# Tuning an antibody against an HD domain-containing protein

A mostly helical protein surface that mixes hydrocarbon side chains with acids, bases and amides poses a double problem. A binder must cover the greasy parts while offering partners to the polar groups it takes out of water. Here the target was an HD domain-containing protein from Apibacter muscae, and the binder was an antibody Fv. All structures and binding outcomes below were computed, not measured.

Target sequence: MNYYQLVQDARQFSILAHKEQKYGAYPYDIHLGHVVEVLIRNAVGFYSEEDYTLLAVAWLHDILEDTNTSKEQLNIRFNINIAEIVYALTDGKGNTRKEKKEEVYKKIIYNQEAIIVKLADRIANVEFSLIHGNIEKIKKYYTEQKDLENYIKPNISTNLGKILFEYLEKIFTNNIYLIK

Starting design: VH: QVQLQQSDAELVKPGASVKISCKASGYTFSYYTIHWAKQKPEQGLEWIGYIDSQNGSSKYNEKFKGKATLTADKSSSTAYMQLNSLTSEDSAVYFCKRGALDHWGQGTTLTVSS VL: DIQMTQSPASLSVSVGETVTITCRASENILNDLAWYQQKQGKSPQLLVYAASNLADGVPSRFSGSGSGTQYSLKINSLQSEDFGSYYCQHLFLVPLTFGGGTRLEIK

The two are predicted to dock like this:
């Protein structure tokens, strides 16, 4: 299978696993496809194992959180590296909200591909909220931007990660009037 | 180019053990599981199990627990299957494969003869 | 364990005919099914993944379909190079069991 077919396999698997889940009024795959589109418009293609990994993880990134799919199923169906990155992006365990957040970010910062997909996911969520005028969500993401600044920004070592983070900063700067 | 090169055919006596190798190239070995399958002459395929090439853990079809032992060596990008206490029922072609879908080795014929 | 029931076990057909091979899973496998072709003396080769997607380089005369517990492989306008054995395998939960196989012979 070529890399394009491998990404389409991850897409189809994710759509089936998410079943009738919604993202606002839309099928959930609209969100997953938006995350993929953020990566593609930033020059991620279908030419390397790295490209495949980013795009497949983008399709799969919520599958452990939101479906009955296990990490073992991802290991077998796709590969170990993809399964580990999706696991890193999945909410952590802990006794308090602060502990859960810190555990998740610790997993993410050890993997540049997890960082990239986390940023693309946040960009997709913010862009969707802007398009649909969801001011409460925009305010929520603005508050959460401090977490990305504290945990993610110091650990970005890829050019793509830097571009995506700067774009997030720019989105909030350009739309500050909606937040106040 | 992904390639799985298996060791040569084996002729062994009942009660012996054999270790079949599967050398991987053309991809990052620790990124994929290696699966094993058995095919007796004029019969179908049976899934034996897989080895996690990153951490060395394995899963087996219950039918093959105690018969097969799966291992992997990251430094040589090679997976191994050891078959113990061989009988004529173990005579088959054994395949390795990368992950669950495609990229099969060429097969290793095992003949157990008294 | 999920059992895969494949039929027919063998089939004798002429070049140009249309062939359908079926697999039934003992439980829902959520389209996580592969089809393989095996020529005599060779390793199996992937034809179809995720029930309906053709692997790279597979001729368009092959098609997969089905969902839930019922799956099919169809070969339109059979060619002489299509003879051999065909297997389904689910990839849903370990053990990843195969169907019993279908031997396709030229009449």
């Amino acid at each position: 299978m070529n890399y394009y077919q491998l990404v389409q396999d991850a897409r189809q698997f994710s759509i089936l696993a998410h079943k009738e889940q919604k993202y606002g009024a839309y099928p959930y795959d609209i969100h997953l496809g938006h995350v993929v589109e953020v990566l593609i418009r930033n020059a991620v293609g279908f030419y390397s194992e790295e490209d495949y990994t980013l795009l497949a993880v983008a399709w799969l990134h919520d599958i452990l959180e939101d479906t009955n799919t296990s990490k073992e199923q991802l290991n077998i169906r796709f590969n170990i590296n993809i399964a580990e990155i999706v696991y890193a992006l999945t909410d952590g365990k802990g006794n308090t909200r602060k502990e859960k957040k810190e555990e998740v970010y610790k997993k993410i910062i050890y993997n540049q591909e997890a960082i990239i997909v986390k940023l693309a996911d946040r960009i997709a969520n913010v862009e969707f909220s802007l398009i649909h005028g969801n001011i409460e969500k925009i305010k929520k993401y603005y508050t959460e931007q401090k977490d990305l600044e504290n945990y993610i920004k110091p650990n970005i070592s890829t050019n793509l990660g830097k571009i995506l983070f700067e774009y997030l900063e720019k989105i909030f700067t350009n739309n500050i009037y909606l937040i106040k | 180019q992904v390639q799985l090169q298996q060791s040569d055919a084996e002729l062994v006596k009942p009660g012996a053990s054999v270790k079949i190798s599967c050398k991987a190239s053309g991809y990052t070995f620790s990124y994929y599981t290696i699966h094993w399958a058995k095919q007796k002459p004029e019969q179908g395929l049976e899934w034996i199990g897989y080895i996690d090439s990153q951490n060395g853990s394995s899963k087996y079809n219950e039918k093959f627990k105690g018969k097969a032992t799966l291992t992997a060596d990251k430094s040589s990008s090679t997976a191994y299957m050891q078959l113990n206490s061989l009988t004529s029922e173990d005579s088959a072609v054994y395949f390795c494969k990368r992950g669950a879908l495609d990229h099969w080795g060429q097969g290793t014929t095992l003949t157990v003869s008294s | 364990d999920i059992q895969m029931t494949q039929s027919p076990a063998s089939l004798s057909v002429s070049v140009g005919e249309t062939v359908t091979i079926t697999c039934r899973a003992s439980e829902n496998i959520l389209n996580d099914l592969a089809w393989y072709q095996q020529k005599q003396g060779k390793s199996p080769q992937l034809l179809v993944y995720a029930a309906s997607n053709l692997a790279d380089g597979v001729p368009s005369r092959f098609s997969g379909s089905g969902s839930g517990t019922q799956y099919s492989l169809k070969i339109n306008s059979l060619q002489s190079e299509d003879f051999g054995s065909y297997y389904c395998q689910h990839l849903f939960l370990v053990p990843l069991t195969f169907g019993g196989g279908t031997r396709l012979e030229i009449k």

Residues are numbered sequentially along each chain, without an antibody numbering scheme. Antibody residues are labelled heavy or light. Each candidate added one substitution to the running best and was compared with it.

## Light L93K

Light Leu93, in CDR-L3, only grazed target Gln73. Under L93K, predicted binding was far better, and the candidate became the running best.

The lysine made no lasting contact, although light Asp32 now packed against target Arg77, and light Leu96 against target Ile76. Lysine may suit an exposed position better than leucine, but the contacts did not explain so large a gain.

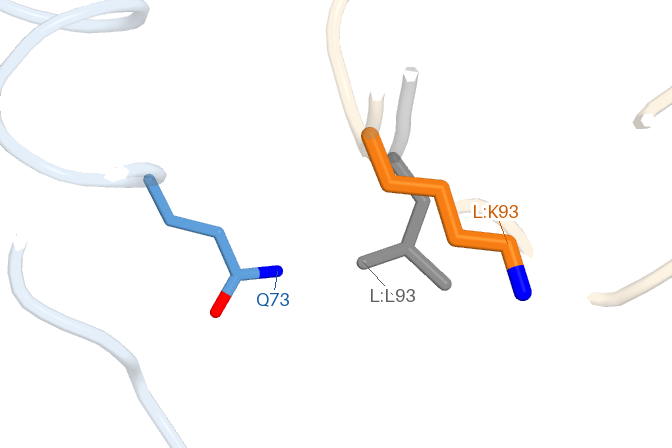
Light L93K near target Gln73, with the old side chain in gray, the new one in orange and target residues in blue. In every panel, a dashed line is a polar contact in that particular model; some don't hold up in repeat predictions, and the text doesn't count them.

## Heavy T33E

Heavy Thr33, in CDR-H1, rested against target Ile80. The computed effect of T33E on binding was strongly negative, and threonine stayed.

The variant could not be placed on the target with confidence. A longer, charged side chain was probably a poor neighbour for isoleucine, which cannot compensate a carboxylate for lost water.

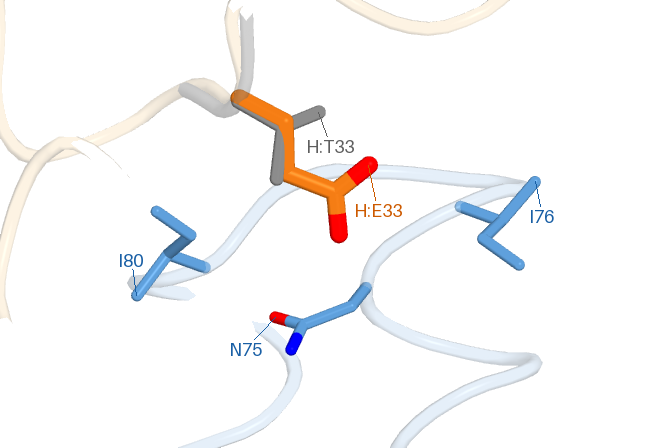
Heavy T33E, laid onto the earlier design's pose, with target Asn75, Ile76 and Ile80.

## Heavy Y32P

Heavy Tyr32, also in CDR-H1, hydrogen-bonded to target Glu49 and Asn79 and lay against the latter. The short version for Y32P: likely far worse binding, so it was dropped.

No reliable binding arrangement emerged. Proline lacks tyrosine's aromatic ring and hydroxyl, and its constrained backbone may also have distorted the loop.

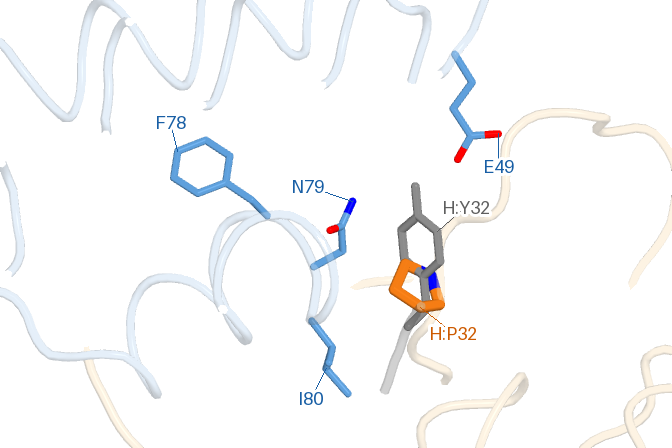
Heavy Y32P with target Glu49, Phe78, Asn79 and Ile80.

## Light D32E

Light Asp32, in CDR-L1, packed against target Arg77 and formed a salt bridge with it. Predicted affinity with D32E improved over the running best, and the substitution was carried forward.

Glutamate preserved both interactions and also reached target Phe13, while light Leu54 lost a backbone hydrogen bond to target Gln5. The extra methylene apparently added packing without sacrificing the charge pair.

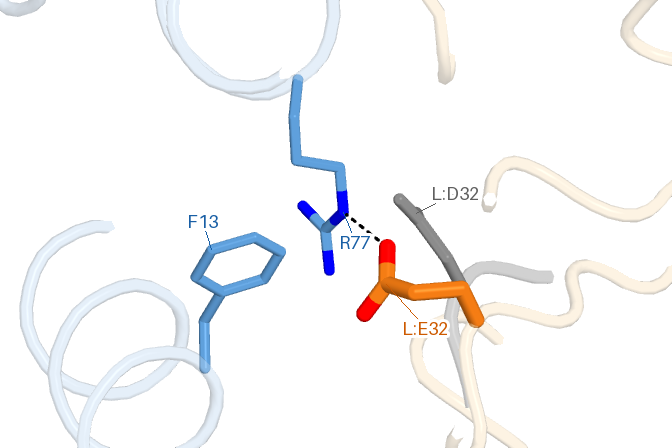
Light D32E with target Phe13 and Arg77.

## Light N31G

Light Asn31, in CDR-L1, leaned on target Leu16. Under N31G, modelled binding was worse, and asparagine was retained.

Glycine had no steady partner. Heavy Tyr50 also stopped packing against target Glu72, and heavy Ala100 lost its backbone hydrogen bond to target Ile76. Removing the side chain may have loosened the fit well beyond this loop.

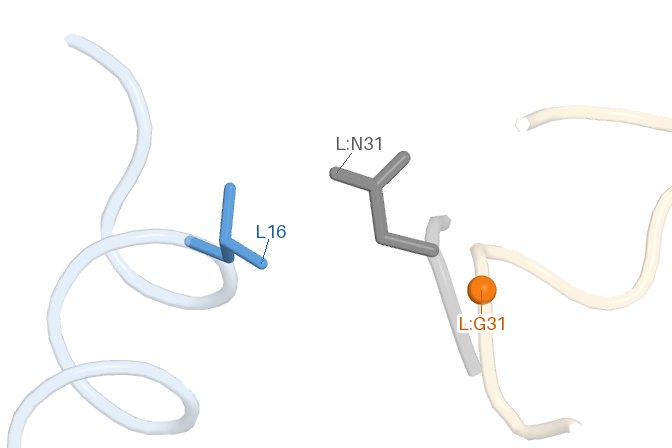
Light N31G with target Leu16.

## Heavy D52N

Heavy Asp52, in CDR-H2, merely brushed target Asn75 and Ile80. The predicted effect of D52N on binding was positive, making this candidate the running best.

Asparagine settled against Ile80. It is about the size of aspartate but neutral, so it probably cost less to bury beside a hydrocarbon side chain.

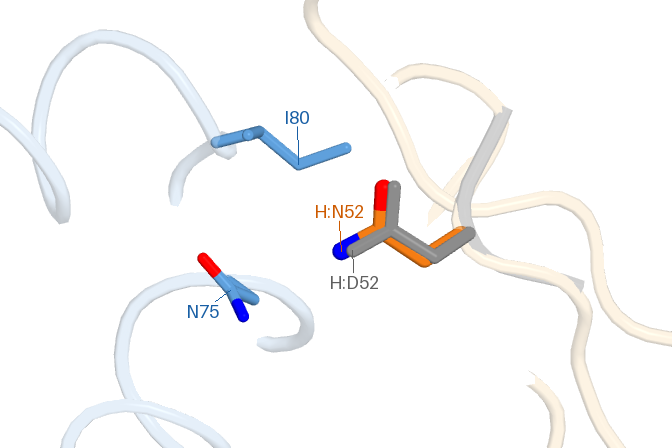
Heavy D52N with target Asn75 and Ile80.

## Light A50L

Light Ala50, in CDR-L2, made only glancing contact with target Asp9 and Arg77. The short version for A50L: likely worse binding, and alanine remained.

Leucine packed against target Gln12, so the added contact did not explain the decline. Its greasy bulk may have fitted poorly among these polar residues.

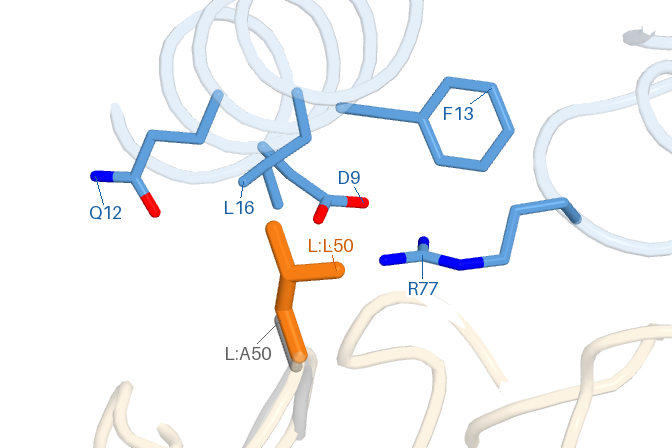
Light A50L with target Asp9, Gln12, Phe13, Leu16 and Arg77.

## Heavy Q54K

Heavy Gln54, in CDR-H2, lay against target Ile80. Computed affinity with Q54K showed no real departure from the running best, which kept its glutamine.

Lysine also packed against Ile80, and light Leu54 regained its backbone hydrogen bond to target Gln5. Both side chains have a hydrocarbon stem, which may have been all that this contact required.

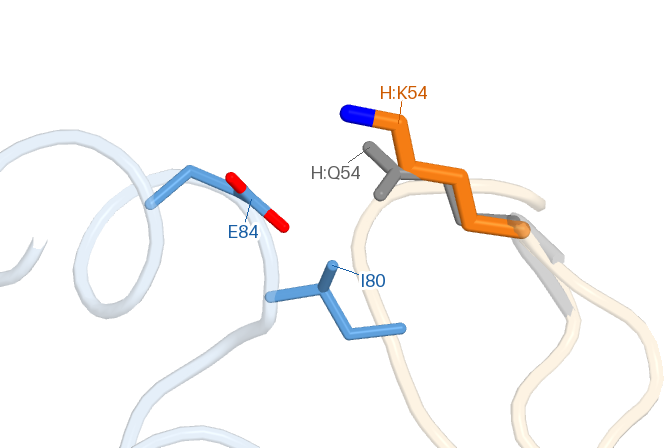
Heavy Q54K with target Ile80 and Glu84.

## Heavy A100G

Heavy Ala100, in CDR-H3, packed against target Ile76, and their backbones shared a hydrogen bond. Under A100G, predicted binding was better, and glycine joined the running best.

The hydrogen bond survived, though the packing went. Elsewhere, heavy Tyr32 gained a hydrogen bond to target Asn79, heavy Lys59 packed against target Glu72, and light Asp56 met target Met1. Losing the methyl group may have let the antibody seat more snugly.

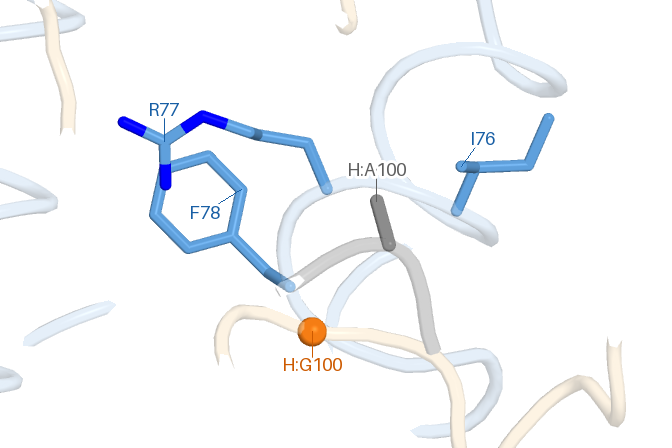
Heavy A100G, with the old binder laid onto the new pose, beside target Ile76, Arg77 and Phe78.

## Light L54D

Light Leu54, in CDR-L2, was only just in touch with target Gln5. The modelled effect of L54D on binding was roughly neutral, and it was not adopted.

Aspartate was equally marginal. This side chain probably lay too far from the target for its chemistry to matter much.

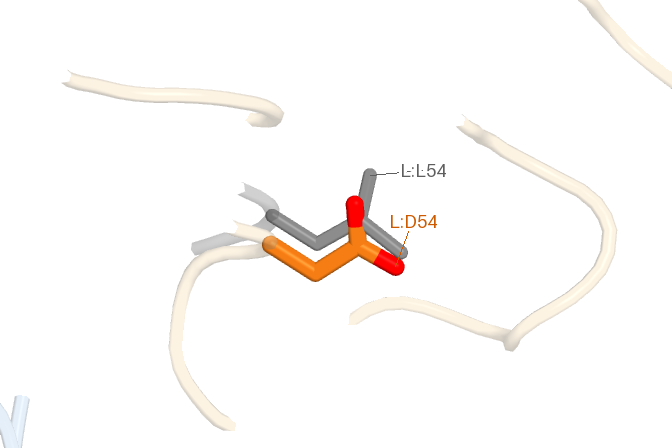
Light L54D, with no target residue close enough to be drawn.

## Heavy L101G

Heavy Leu101, in CDR-H3, packed against target Met1. The short version for L101G: likely worse binding, so leucine stayed.

Glycine held no stable contact, and light Tyr49 and Asp56 also lost Met1. Heavy Lys59 stopped packing against target Glu72, although heavy Tyr32 gained a hydrogen bond to target Glu49. Leucine had probably anchored a small cluster around the methionine.

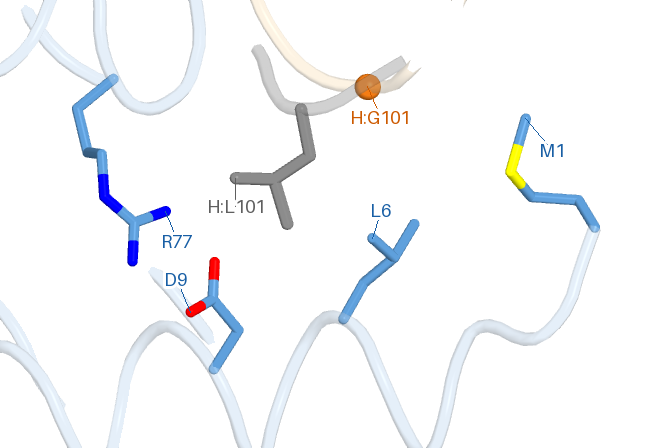
Heavy L101G with target Met1, Leu6, Asp9 and Arg77.

## Heavy G100W

Heavy Gly100 engaged target Ile76 through a hydrogen bond between their backbones. Predicted affinity with G100W fell far below the running best, and glycine was kept.

Tryptophan packed against target Leu6, Tyr52 and Phe78 and hydrogen-bonded to the backbone of target Arg77. Other contacts appeared too, but the Ile76 bond vanished, as did heavy Tyr32's bond to target Asn79 and the packing of heavy His35 on target Ile76 and light Tyr49 on target Met1. With glycine ahead of alanine and tryptophan far behind, bulk here seemed to obstruct a close approach.

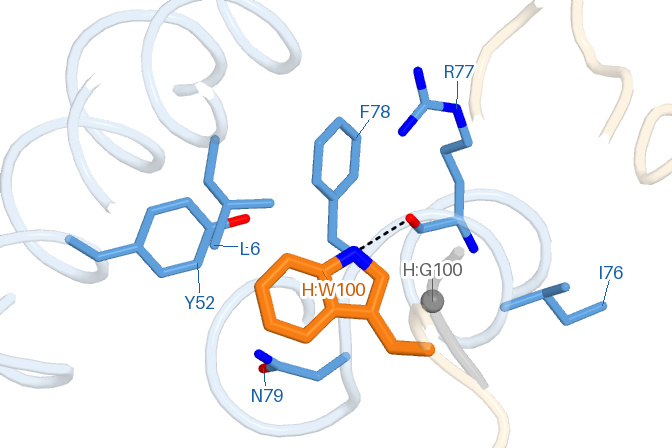
Heavy G100W with target Leu6, Tyr52, Ile76, Arg77, Phe78 and Asn79.

## Heavy Y32I

Heavy Tyr32 both packed against and hydrogen-bonded to target Asn79. Under Y32I, computed binding was far worse, and the candidate was set aside.

Isoleucine only skimmed target Asn79 and Ile80. Light Leu96 gained contact with target Ile76, but heavy Lys59 and light Asp56 lost their packing against the target. Together with the proline result, this suggested a need for tyrosine's ring, its hydroxyl or both.

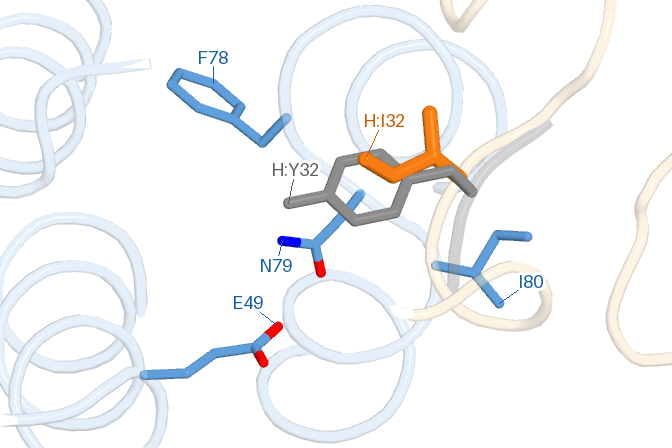
Heavy Y32I with target Glu49, Phe78, Asn79 and Ile80.

## Light Y49R

Light Tyr49, a framework residue, lay against target Met1 and Asp9. The predicted effect of Y49R on binding was negative, and tyrosine was retained.

Arginine formed a salt bridge with Asp9 and packed against it and target Gln5, but left Met1. Light Asp56 also left Met1, hydrogen-bonding to target Asn2 instead. The new polar interactions apparently did not repay uncovering the methionine.

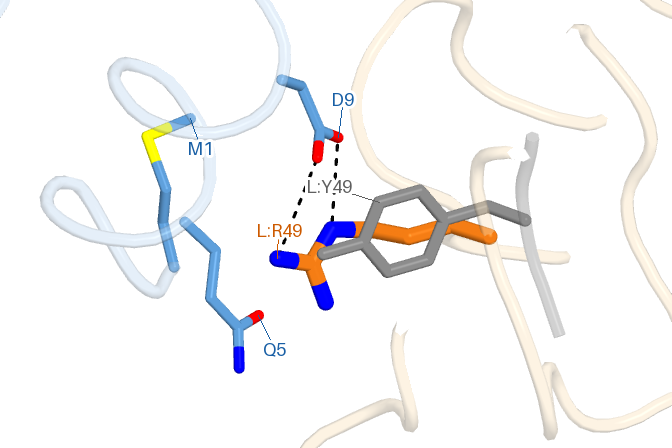
Light Y49R with target Met1, Gln5 and Asp9.

## The resulting design

The best design overall combined light L93K and D32E with heavy D52N and A100G. It was predicted to bind far better than the starting antibody, with a confidently modelled interface.

Final design: VH: QVQLQQSDAELVKPGASVKISCKASGYTFSYYTIHWAKQKPEQGLEWIGYINSQNGSSKYNEKFKGKATLTADKSSSTAYMQLNSLTSEDSAVYFCKRGGLDHWGQGTTLTVSS VL: DIQMTQSPASLSVSVGETVTITCRASENILNELAWYQQKQGKSPQLLVYAASNLADGVPSRFSGSGSGTQYSLKINSLQSEDFGSYYCQHLFKVPLTFGGGTRLEIK

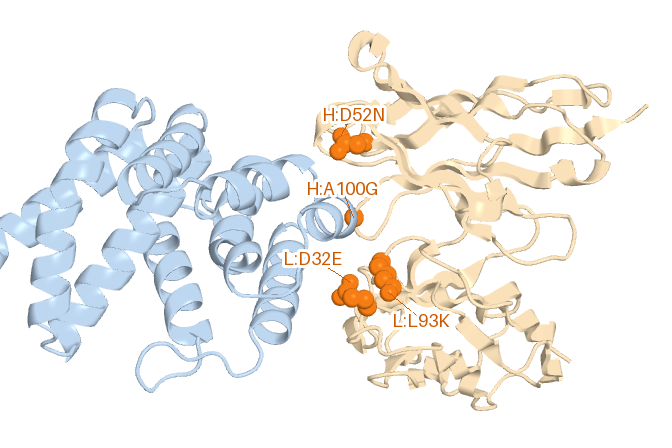
The final complex, with the target in pale blue, the binder in pale orange and side chains that differ from the start as orange spheres.

## What this target wants from a binder

The heavy chain carried the interface around target Ile76, Asn79 and Ile80. There the predictions favored glycine at heavy 100 for a backbone hydrogen bond, tyrosine at heavy 32, and compact neutral residues at heavy 33 and 52. Heavy Tyr31, His35, Tyr50 and Lys59 also made contacts, as did light Asn53, but none was varied.

Elsewhere they favored glutamate at light 32 for target Arg77 and Phe13, asparagine at light 31 against target Leu16, and heavy Leu101 with light Tyr49 to cover target Met1. Lysine was preferred to leucine at light 93, for unclear reasons, while position 54 in each chain tolerated the replacement tried.

The predictions argued against acids at heavy 33 or 52, bulk at heavy 100 or light 50, and giving up the packing on target Met1 or Leu16, even, in the case of Met1, for a new salt bridge.